Mutations in a nanobody designed against DsrC

The target was the sulfur relay protein DsrC from a Gammaproteobacteria bacterium: MIMLNINVSTTTTAHRCYQLLDAEGFLIDPYDWSPAFTEARAAERQLELTEKHWQLISLIRHKYLILGAIPPMRSVCKAIGFEKHELKEQFGSCLDIWRLAGLPYPGEEAKTYMS

Starting nanobody, numbered sequentially along the chain: QVQLQESGGGLVQAGGSLRLSCAASGGILSLQYMGWFRQAPGKEREFVAASFWVVDDTYYADSVRGRFTISRDNAKNTVYLEMNSLKPEDTAVYYCAAMIANSRRLSSPEQYDFWGQGTQVTVSS

Predicted structure:
């Protein structure tokens, strides 16, 4: 299977990515993701992406796409170095982190647990 | 942009060992995977090994599993390929590659966004 990786300007990528979201704001096909997607979603929240943020996004995507598991989100965030108050302040919820990471609807049980 | 520089290639007798290095520089914060491919004359570029950048998860082609080890030193932004028990069939140009977008196809060269210039490995009988 061949995957296309399209890197476009942040403004252009944000516009295209909104057309690729489901009704609840999850990216329908996670292989449409690029770093620009996460940059655009972070800009919506006025969130400056640091090395810790990129490590978190990369780790969540790796666990889901390569290892085939929905990770325990709070444990992953803590392992990267995020405190509980930082998560709420910067993201609001684990579900918002999931959206920022460009991953598809996680299912009703996981969605409830991540909220 | 991410820039990759391989080193460590050379001529070695069958049964010998070599260690390849690949230093990454540039915009590496969103880097997700680094890997090694190889291309023998008249053949297509083939997957050798890949490592996830954030934690030590590694993947190998069946033909090298148990003989080659990929590792990384994040402080030096460098990946290594330790090649042991080398065979004449391992003779190829070895390319370092990097991926900034996730894929389930770590073995597909089309998934890799950046490439080094290659380093020759020659294994004599």
């Amino acid at each position: 299977m061949i995957m296309l990786n399209i890197n476009v300007s942040t403004t252009t990528t944000a516009h295209r990515c909104y057309q690729l979201l489901d009704a609840e704001g999850f990216l329908i096909d996670p292989y449409d993701w690029s770093p620009a997607f996460t940059e655009a979603r972070a800009a919506e929240r006025q969130l400056e992406l640091t090395e810790k943020h990129w490590q978190l996004i990369s780790l969540i995507r790796h666990k889901y796409l390569i290892l085939g598991a929905i990770p325990p989100m709070r444990s992953v965030c803590k392992a990267i170095g995020f405190e509980k108050h930082e998560l709420k302040e910067q993201f609001g919820s684990c579900l918002d982190i999931w959206r920022l990471a460009g991953l598809p609807y996680p299912g009703e049980e996981a969605k409830t647990y991540m909220s | 942009q991410v820039q990759l520089q391989e080193s460590g290639g050379g001529l070695v007798q069958a049964g010998g060992s070599l260690r390849l290095s690949c230093a990454a520089s540039g915009g590496i914060l969103s880097l997700q995977y680094m890997g090694w491919f190889r291309q023998a004359p008249g053949k297509e570029r083939e997957f050798v090994a890949a490592s996830f950048w954030v934690v030590d998860d590694t993947y190998y082609a069946d033909s090298v599993r148990g003989r080659f080890t990929i590792s990384r030193d994040n402080a030096k932004n460098t990946v290594y390929l330790e090649m042991n028990s080398l065979k004449p069939e391992d003779t190829a140009v070895y390319y370092c590659a990097a991926m900034i977008a996730n894929s389930r196809r770590l073995s597909s060269p089309e998934q890799y966004d950046f490439w080094g210039q290659g380093t020759q490995v020659t294994v004599s009988s």

None of these nanobodies was made or assayed; all structures and effects on binding are predictions.

(1) The first variant combined p.Ser30Val, p.Phe52Leu, p.Asn102Tyr and p.Arg105Tyr, and its predicted affinity was far lower than that of the starting design. Originally, binder Ser30 lay against target Pro35 and Trp54, and binder Phe52 against target Ser58, Leu59 and His62. The variant could not be placed reliably, leaving the cause unresolved.

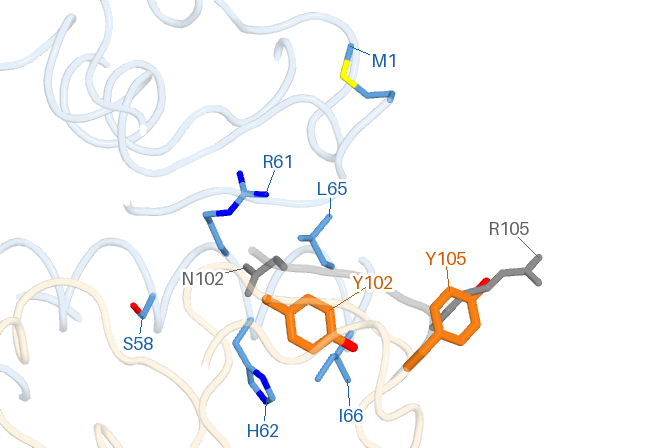
Binder p.Asn102Tyr and p.Arg105Tyr near target Arg61, His62, Leu65 and Ile66, with old side chains gray, new ones orange and target residues blue. The close-ups each come from a single predicted structure, whose polar contacts are dashed; the text follows the consensus of the predictions, so the two can differ.

(2) With p.Ser30Met and p.Val55Glu, predicted affinity was higher. In CDR1, Met30 kept the serine's contacts with target Pro35 and Trp54. In CDR2, Glu55 rested on target Leu59 as valine had, while its carboxylate added a salt bridge to target Lys63, a plausible source of the gain. This became the best design so far.

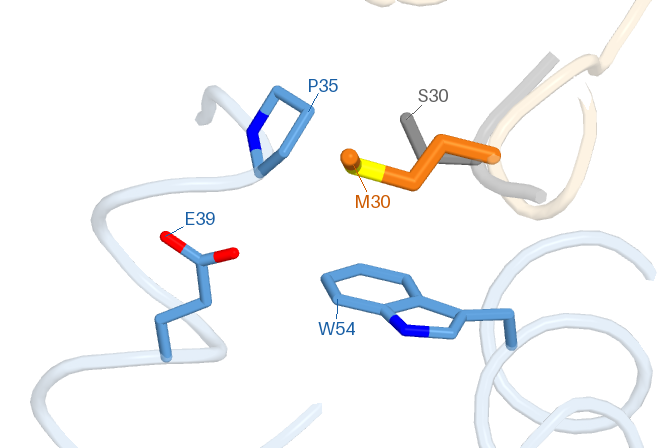
Binder p.Ser30Met beside target Pro35, Glu39 and Trp54.

(3) Introducing p.Ile28Thr with the reversion p.Glu55Val lowered predicted affinity. Neither residue at binder position 28 made a lasting contact. Val55 still met target Leu59 but could not pair with Lys63, supporting a role for the salt bridge.

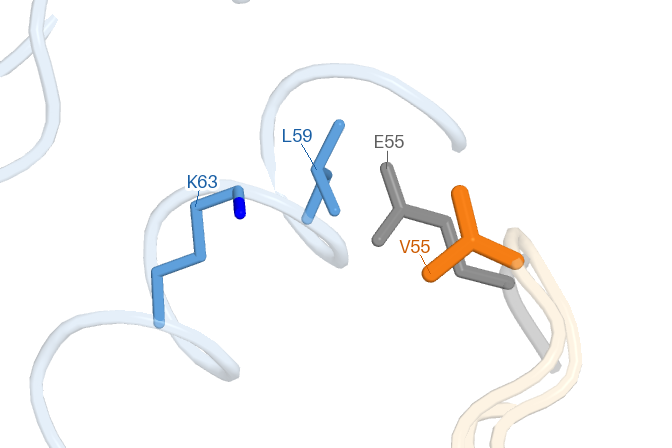
Binder p.Glu55Val beside target Leu59 and Lys63.

(4) The pair p.Gln32Phe and p.Ile100Ser was disfavored by the calculation. Binder Phe32 added target Ser58 to the glutamine's contact with Trp33, while the smaller Ser100 lost a marginal contact with target Trp33 and Pro35. The nanobody shifted, bringing its Trp53 against target Gln55 and into a hydrogen bond with Ser58. These contacts did not account for the decline.

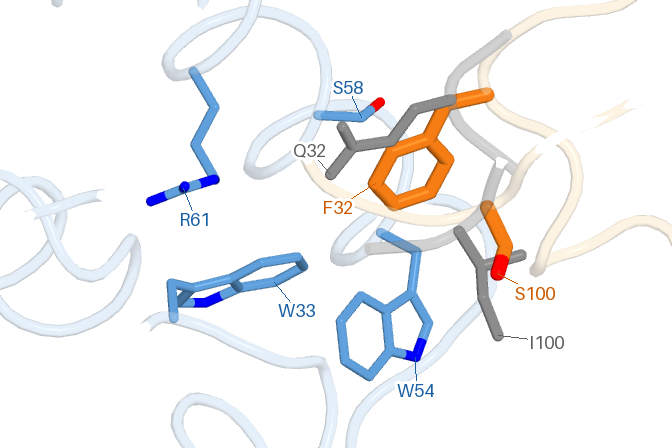
Binder p.Gln32Phe and p.Ile100Ser near target Trp33, Trp54, Ser58 and Arg61.

(5) Four CDR3 mutations, p.Ile100Leu, p.Ala101Pro, p.Ser103Gly and p.Arg104Val, gave much lower predicted affinity. Pro101 met target Trp33 and Ser58 and made a backbone hydrogen bond to Arg61; Val104 added target Leu65 and Ile66 to the arginine's Tyr31 contact. Positions 100 and 103 lost only faint contacts. The interface offered no explanation, although proline and glycine may have altered the loop's preferred shape.

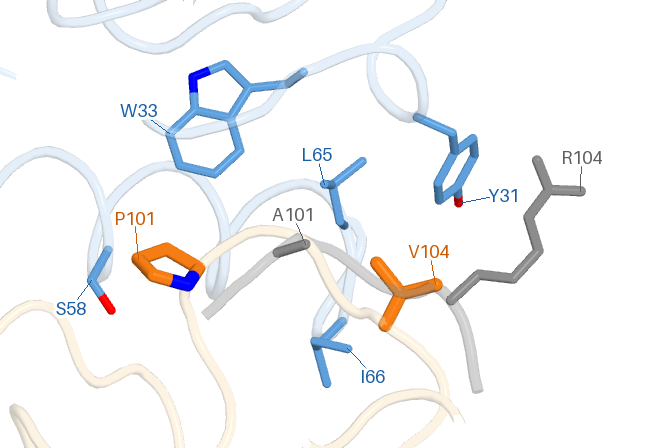
Binder p.Arg104Val and p.Ala101Pro with target Tyr31, Trp33, Ser58, Leu65 and Ile66.

(6) The calculation favored p.Gln32Phe combined with p.Ser103Thr. Binder Phe32 lost the glutamine's contact with target Trp33, and Thr103 only grazed target Tyr31, Ile66 and now Leu65. The gain may have come indirectly from CDR1 repacking: Ile28 reached target Trp54, Met30 exchanged target Pro35 for Glu51 and Gln55, and Leu29 left target Glu51. Both mutations were carried forward.

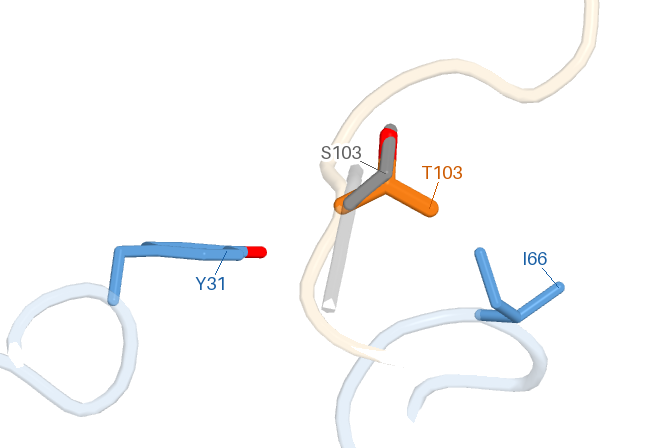
Binder p.Ser103Thr near target Tyr31 and Ile66.

(7) For p.Ile28Thr with p.Leu29Arg, predicted affinity was lower. Unlike leucine, binder Arg29 reached the target, hydrogen bonding to the Leu49 backbone and lying against Glu51. However, the smaller, polar Thr28 lost target Trp54, and binder Met30 lost target Glu51, Gln55 and a backbone hydrogen bond to Ser58. These losses apparently outweighed the gains.

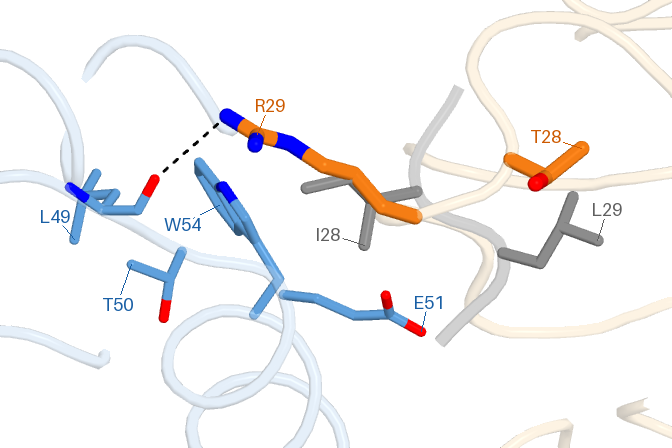
Binder p.Leu29Arg and p.Ile28Thr near target Leu49, Glu51 and Trp54, with the earlier binder superimposed on the new pose.

(8) A variant carrying p.Leu29Ile, p.Tyr33Trp, p.Phe52Tyr and p.Leu106Thr was strongly disfavored by the calculation. Binder Trp33 stayed against target His62 but lost the tyrosine's hydrogen bond to it and its Ile66 contact. Tyr52 gained hydrogen bonds to target Ser58 and the Leu59 backbone, while positions 29 and 106 were off the interface. Binder Asn102 lost its hydrogen bonds to the backbone of target Tyr31 and Trp33. Bulkier rings around His62 may have disturbed both anchors.

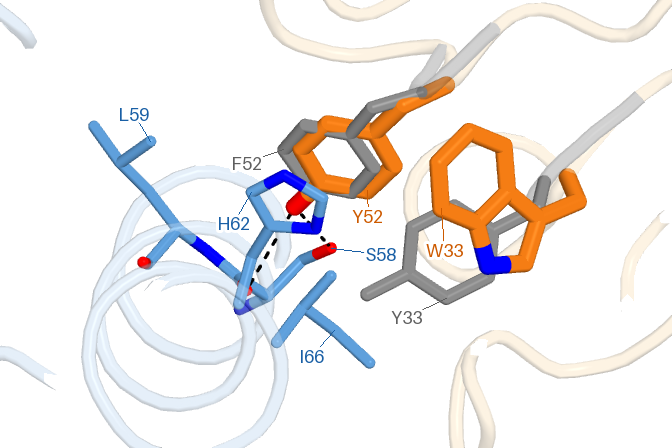
Binder p.Phe52Tyr and p.Tyr33Trp with target Ser58, Leu59, His62 and Ile66.

(9) Predicted affinity fell with p.Leu29Arg and p.Met99Asn. Binder Arg29 only brushed target Glu51 and Trp54, and position 99 made no persistent contact before or after. Although Phe32 gained target Trp33 and Ser58, Ile28 left target Trp54 and Met30 traded target Glu51 and Gln55 for Pro35, suggesting a less favorable CDR1 arrangement.

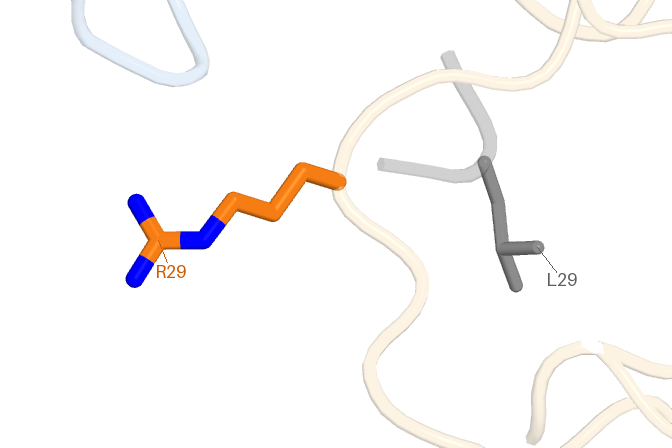
Binder p.Leu29Arg, with the earlier binder superimposed on the new pose and no target residue near enough to show.

(10) Together, p.Phe52Leu, p.Asp57Asn, p.Ala101Ser and p.Arg104Glu sharply lowered predicted affinity. Binder Phe52 and Asp57 had both contacted target His62, the aspartate through a hydrogen bond, and Arg104 had lain against target Tyr31. No dependable pose emerged to distinguish the effects of lost packing and altered charge.

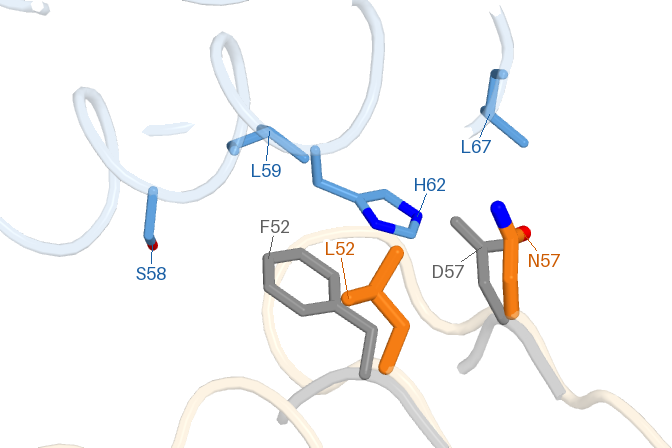
Binder p.Phe52Leu and p.Asp57Asn superimposed on the earlier pose, near target Ser58, Leu59, His62 and Leu67.

(11) The combination of p.Ile28Tyr and p.Phe52Met was heavily disfavored by the calculation. Binder Ile28 had contacted target Trp54, and Phe52 had covered target Ser58, Leu59 and His62. A large ring at the first site or a flexible chain at the second may have fitted poorly, but the modelled complex was too uncertain to tell.

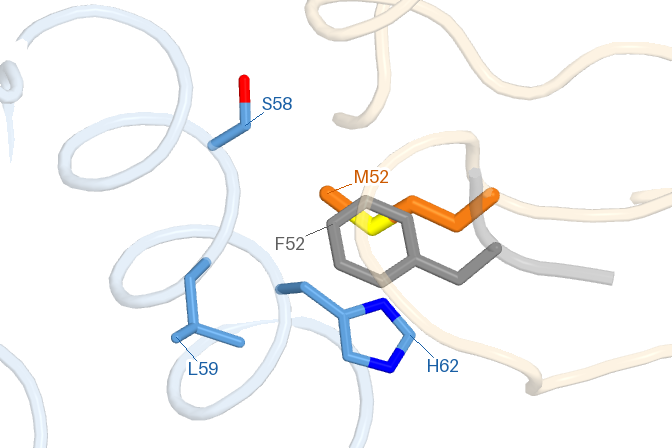
Binder p.Phe52Met near target Ser58, Leu59 and His62.

(12) Predicted affinity was higher with p.Leu29Arg, p.Phe52Ile, p.Ile100Ser and p.Gln111Glu. Binder Arg29 now lay along target Pro35 and Trp54 and formed a salt bridge with Glu39. The smaller Ile52 retained only target His62, while binder Phe32 took over Ser58 and Leu59. Ser100 added target Pro35 to its predecessor's Trp33 contact; position 111 remained off the interface. Met30 lost target Glu51, Trp54 and Gln55, but Ile28 gained Gln55. Since Arg29 and Ser100 had also appeared in disfavored variants, the benefit probably depended on context. This became the best design so far.

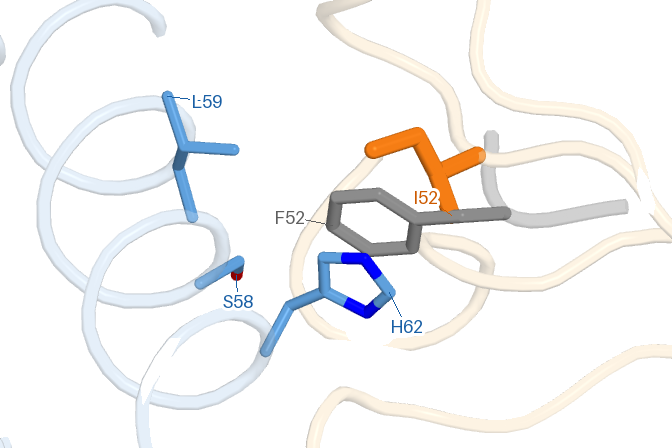
Binder p.Phe52Ile beside target Ser58, Leu59 and His62.

(13) With p.Tyr33Arg and p.Val54Ile, predicted affinity was far lower. Binder Val54 had contacted target Gln55, and Tyr33 had both packed against and hydrogen bonded to target His62. Flexible, charged arginine may have replaced that ring poorly, although no trustworthy pose was obtained.

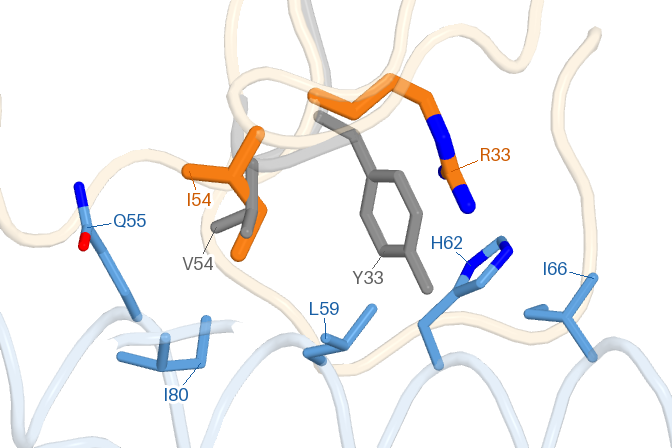
Binder p.Val54Ile and p.Tyr33Arg near target Gln55, Leu59, His62, Ile66 and Ile80.

(14) The calculation strongly disfavored the set p.Ile28Asn, p.Arg29Tyr, p.Val54Thr and p.Arg104Ile. It removed the charge that paired with target Glu39, made the side chains facing target Trp54 and Gln55 more polar at positions 28 and 54, and changed a partner of target Tyr31. The resulting pose was too uncertain to interpret.

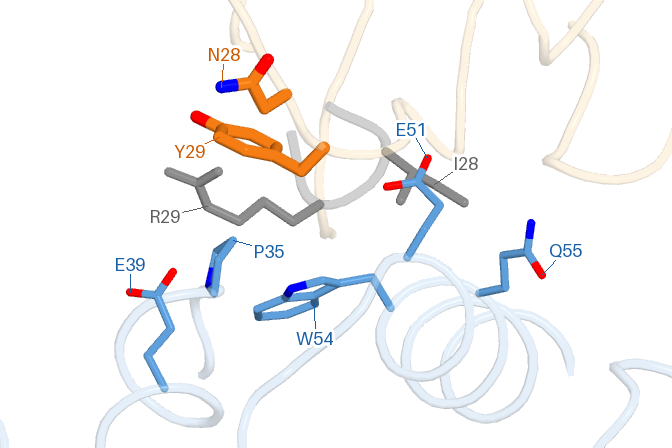
Binder p.Arg29Tyr and p.Ile28Asn superimposed on the earlier pose, near target Pro35, Glu39, Glu51, Trp54 and Gln55.

(15) Combining p.Arg29Tyr with p.Asn102Ala gave much lower predicted affinity. The amide of binder Asn102 had been hydrogen bonded to target Arg61 and the backbone of Tyr31 and Trp33. Alanine lacks that group, and tyrosine cannot form the salt bridge to target Glu39. Either loss could explain why no convincing pose was found.

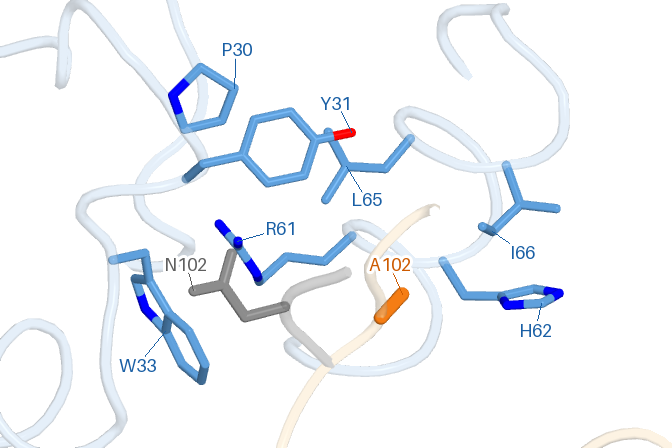
Binder p.Asn102Ala near target Tyr31, Trp33, Arg61 and Leu65.

(16) The mutations p.Tyr33Phe and p.Thr103Ser were strongly disfavored by the calculation. The first removed the hydroxyl available to bond with target His62; the second removed a methyl from a residue only skimming target Tyr31, Leu65 and Ile66. The hydroxyl seemed the likelier cause, but it was not tested alone and the new pose was unreliable.

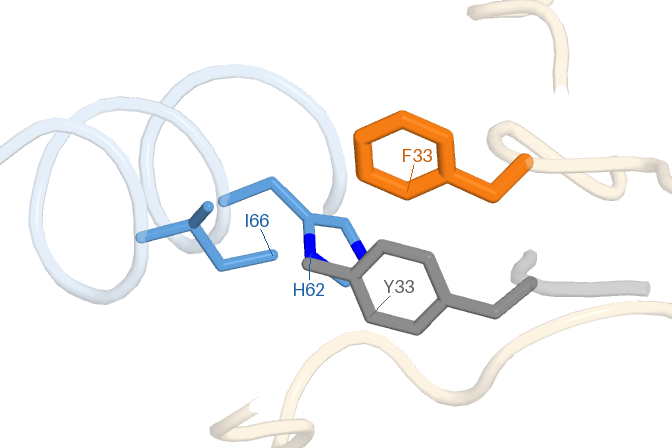
Binder p.Tyr33Phe near target His62 and Ile66.

(17) Predicted affinity dropped with p.Ile28Thr, p.Arg29Phe, p.Ser100Pro and p.Glu111Gln. Binder Thr28 lost target Glu51, Trp54 and Gln55. Phe29 met target Glu51 and Trp54 but gave up Pro35 and the Glu39 salt bridge. Pro100 kept the serine's contacts, and position 111 still had none. Binder Asn102 also lost its hydrogen bond to the target Tyr31 backbone. New packing by binder Met30 and Val54 apparently did not compensate.

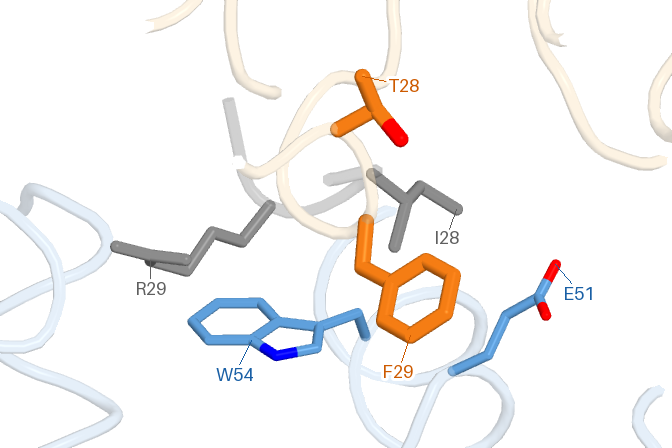
Binder p.Arg29Phe and p.Ile28Thr near target Glu51 and Trp54, with the earlier binder superimposed on the new pose.

(18) For p.Phe32Tyr with p.Asp57Asn, predicted affinity was far lower. Binder Tyr32 retained target Ser58, Leu59 and His62, while position 57 stayed marginally near His62 and left Leu67. Binder Ile28 lost target Trp54 and Gln55. These modest changes did not fully explain so large a drop; burying a hydroxyl or removing a charge may have contributed.

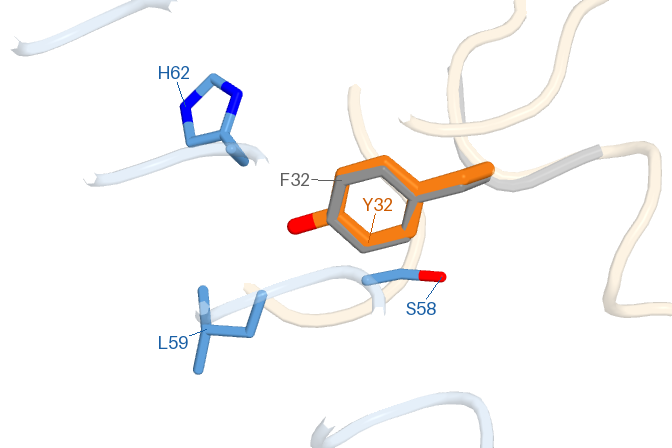
Binder p.Phe32Tyr beside target Ser58, Leu59 and His62.

(19) A variant with p.Arg29Gly, p.Glu55Gly, p.Ser100Asn and p.Asn102Gly was heavily disfavored by the calculation. Binder Asn100 kept target Trp33 and Pro35, but the glycines eliminated the salt bridges to target Glu39 and Lys63 and the hydrogen bonds from position 102, probably explaining the decline. Binder Ile28 also left target Trp54 and Gln55.

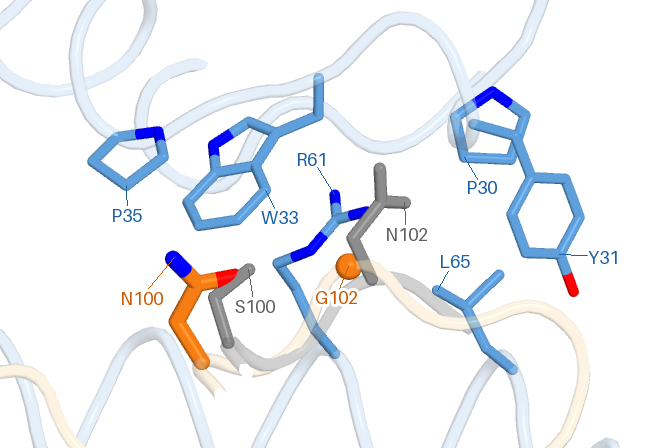
Binder p.Asn102Gly and p.Ser100Asn near target Tyr31, Trp33, Pro35 and Arg61.

Variant 12 was the best overall, with a confidently modelled interface and far higher predicted affinity than the starting design. It carried p.Leu29Arg, p.Ser30Met, p.Gln32Phe, p.Phe52Ile, p.Val55Glu, p.Ile100Ser, p.Ser103Thr and p.Gln111Glu.

Final sequence: QVQLQESGGGLVQAGGSLRLSCAASGGIRMLFYMGWFRQAPGKEREFVAASIWVEDDTYYADSVRGRFTISRDNAKNTVYLEMNSLKPEDTAVYYCAAMSANTRRLSSPEEYDFWGQGTQVTVSS

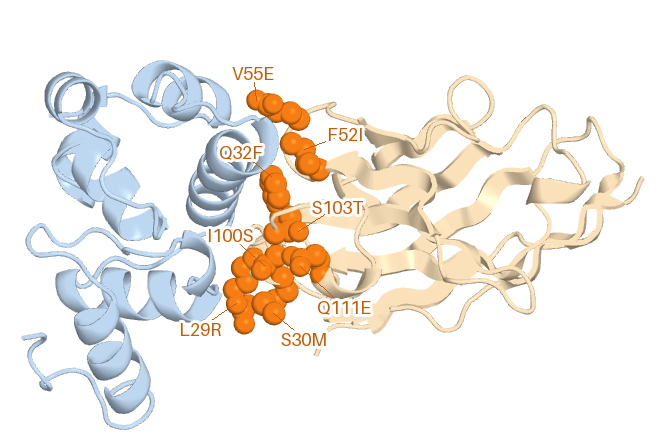
The final complex, with the target pale blue, the binder pale orange and side chains differing from the start as orange spheres.

The predictions favored a binder that surrounded target His62 with nonpolar Phe32 and Ile52 and hydrogen-bonding Tyr33 and Tyr59. They also favored two charge pairs, binder Arg29 with target Glu39 and binder Glu55 with target Lys63. Compact hydrophobic side chains, Ile28 and Val54, suited the surface around target Trp54 and Gln55. In CDR3, the Asn102 amide anchored target Arg61 and the backbone of Tyr31 and Trp33, flanked by small residues at binder positions 100 and 101 and by Arg104 against target Tyr31.

The calculation argued against removing either salt bridge, making binder position 28 polar, or replacing binder Tyr33, Asp57, Asn102 or Arg104. At binder position 52, leucine, methionine and tyrosine appeared only in strongly disfavored variants. Because every variant combined mutations, these preferences are inferences that may depend on neighboring residues.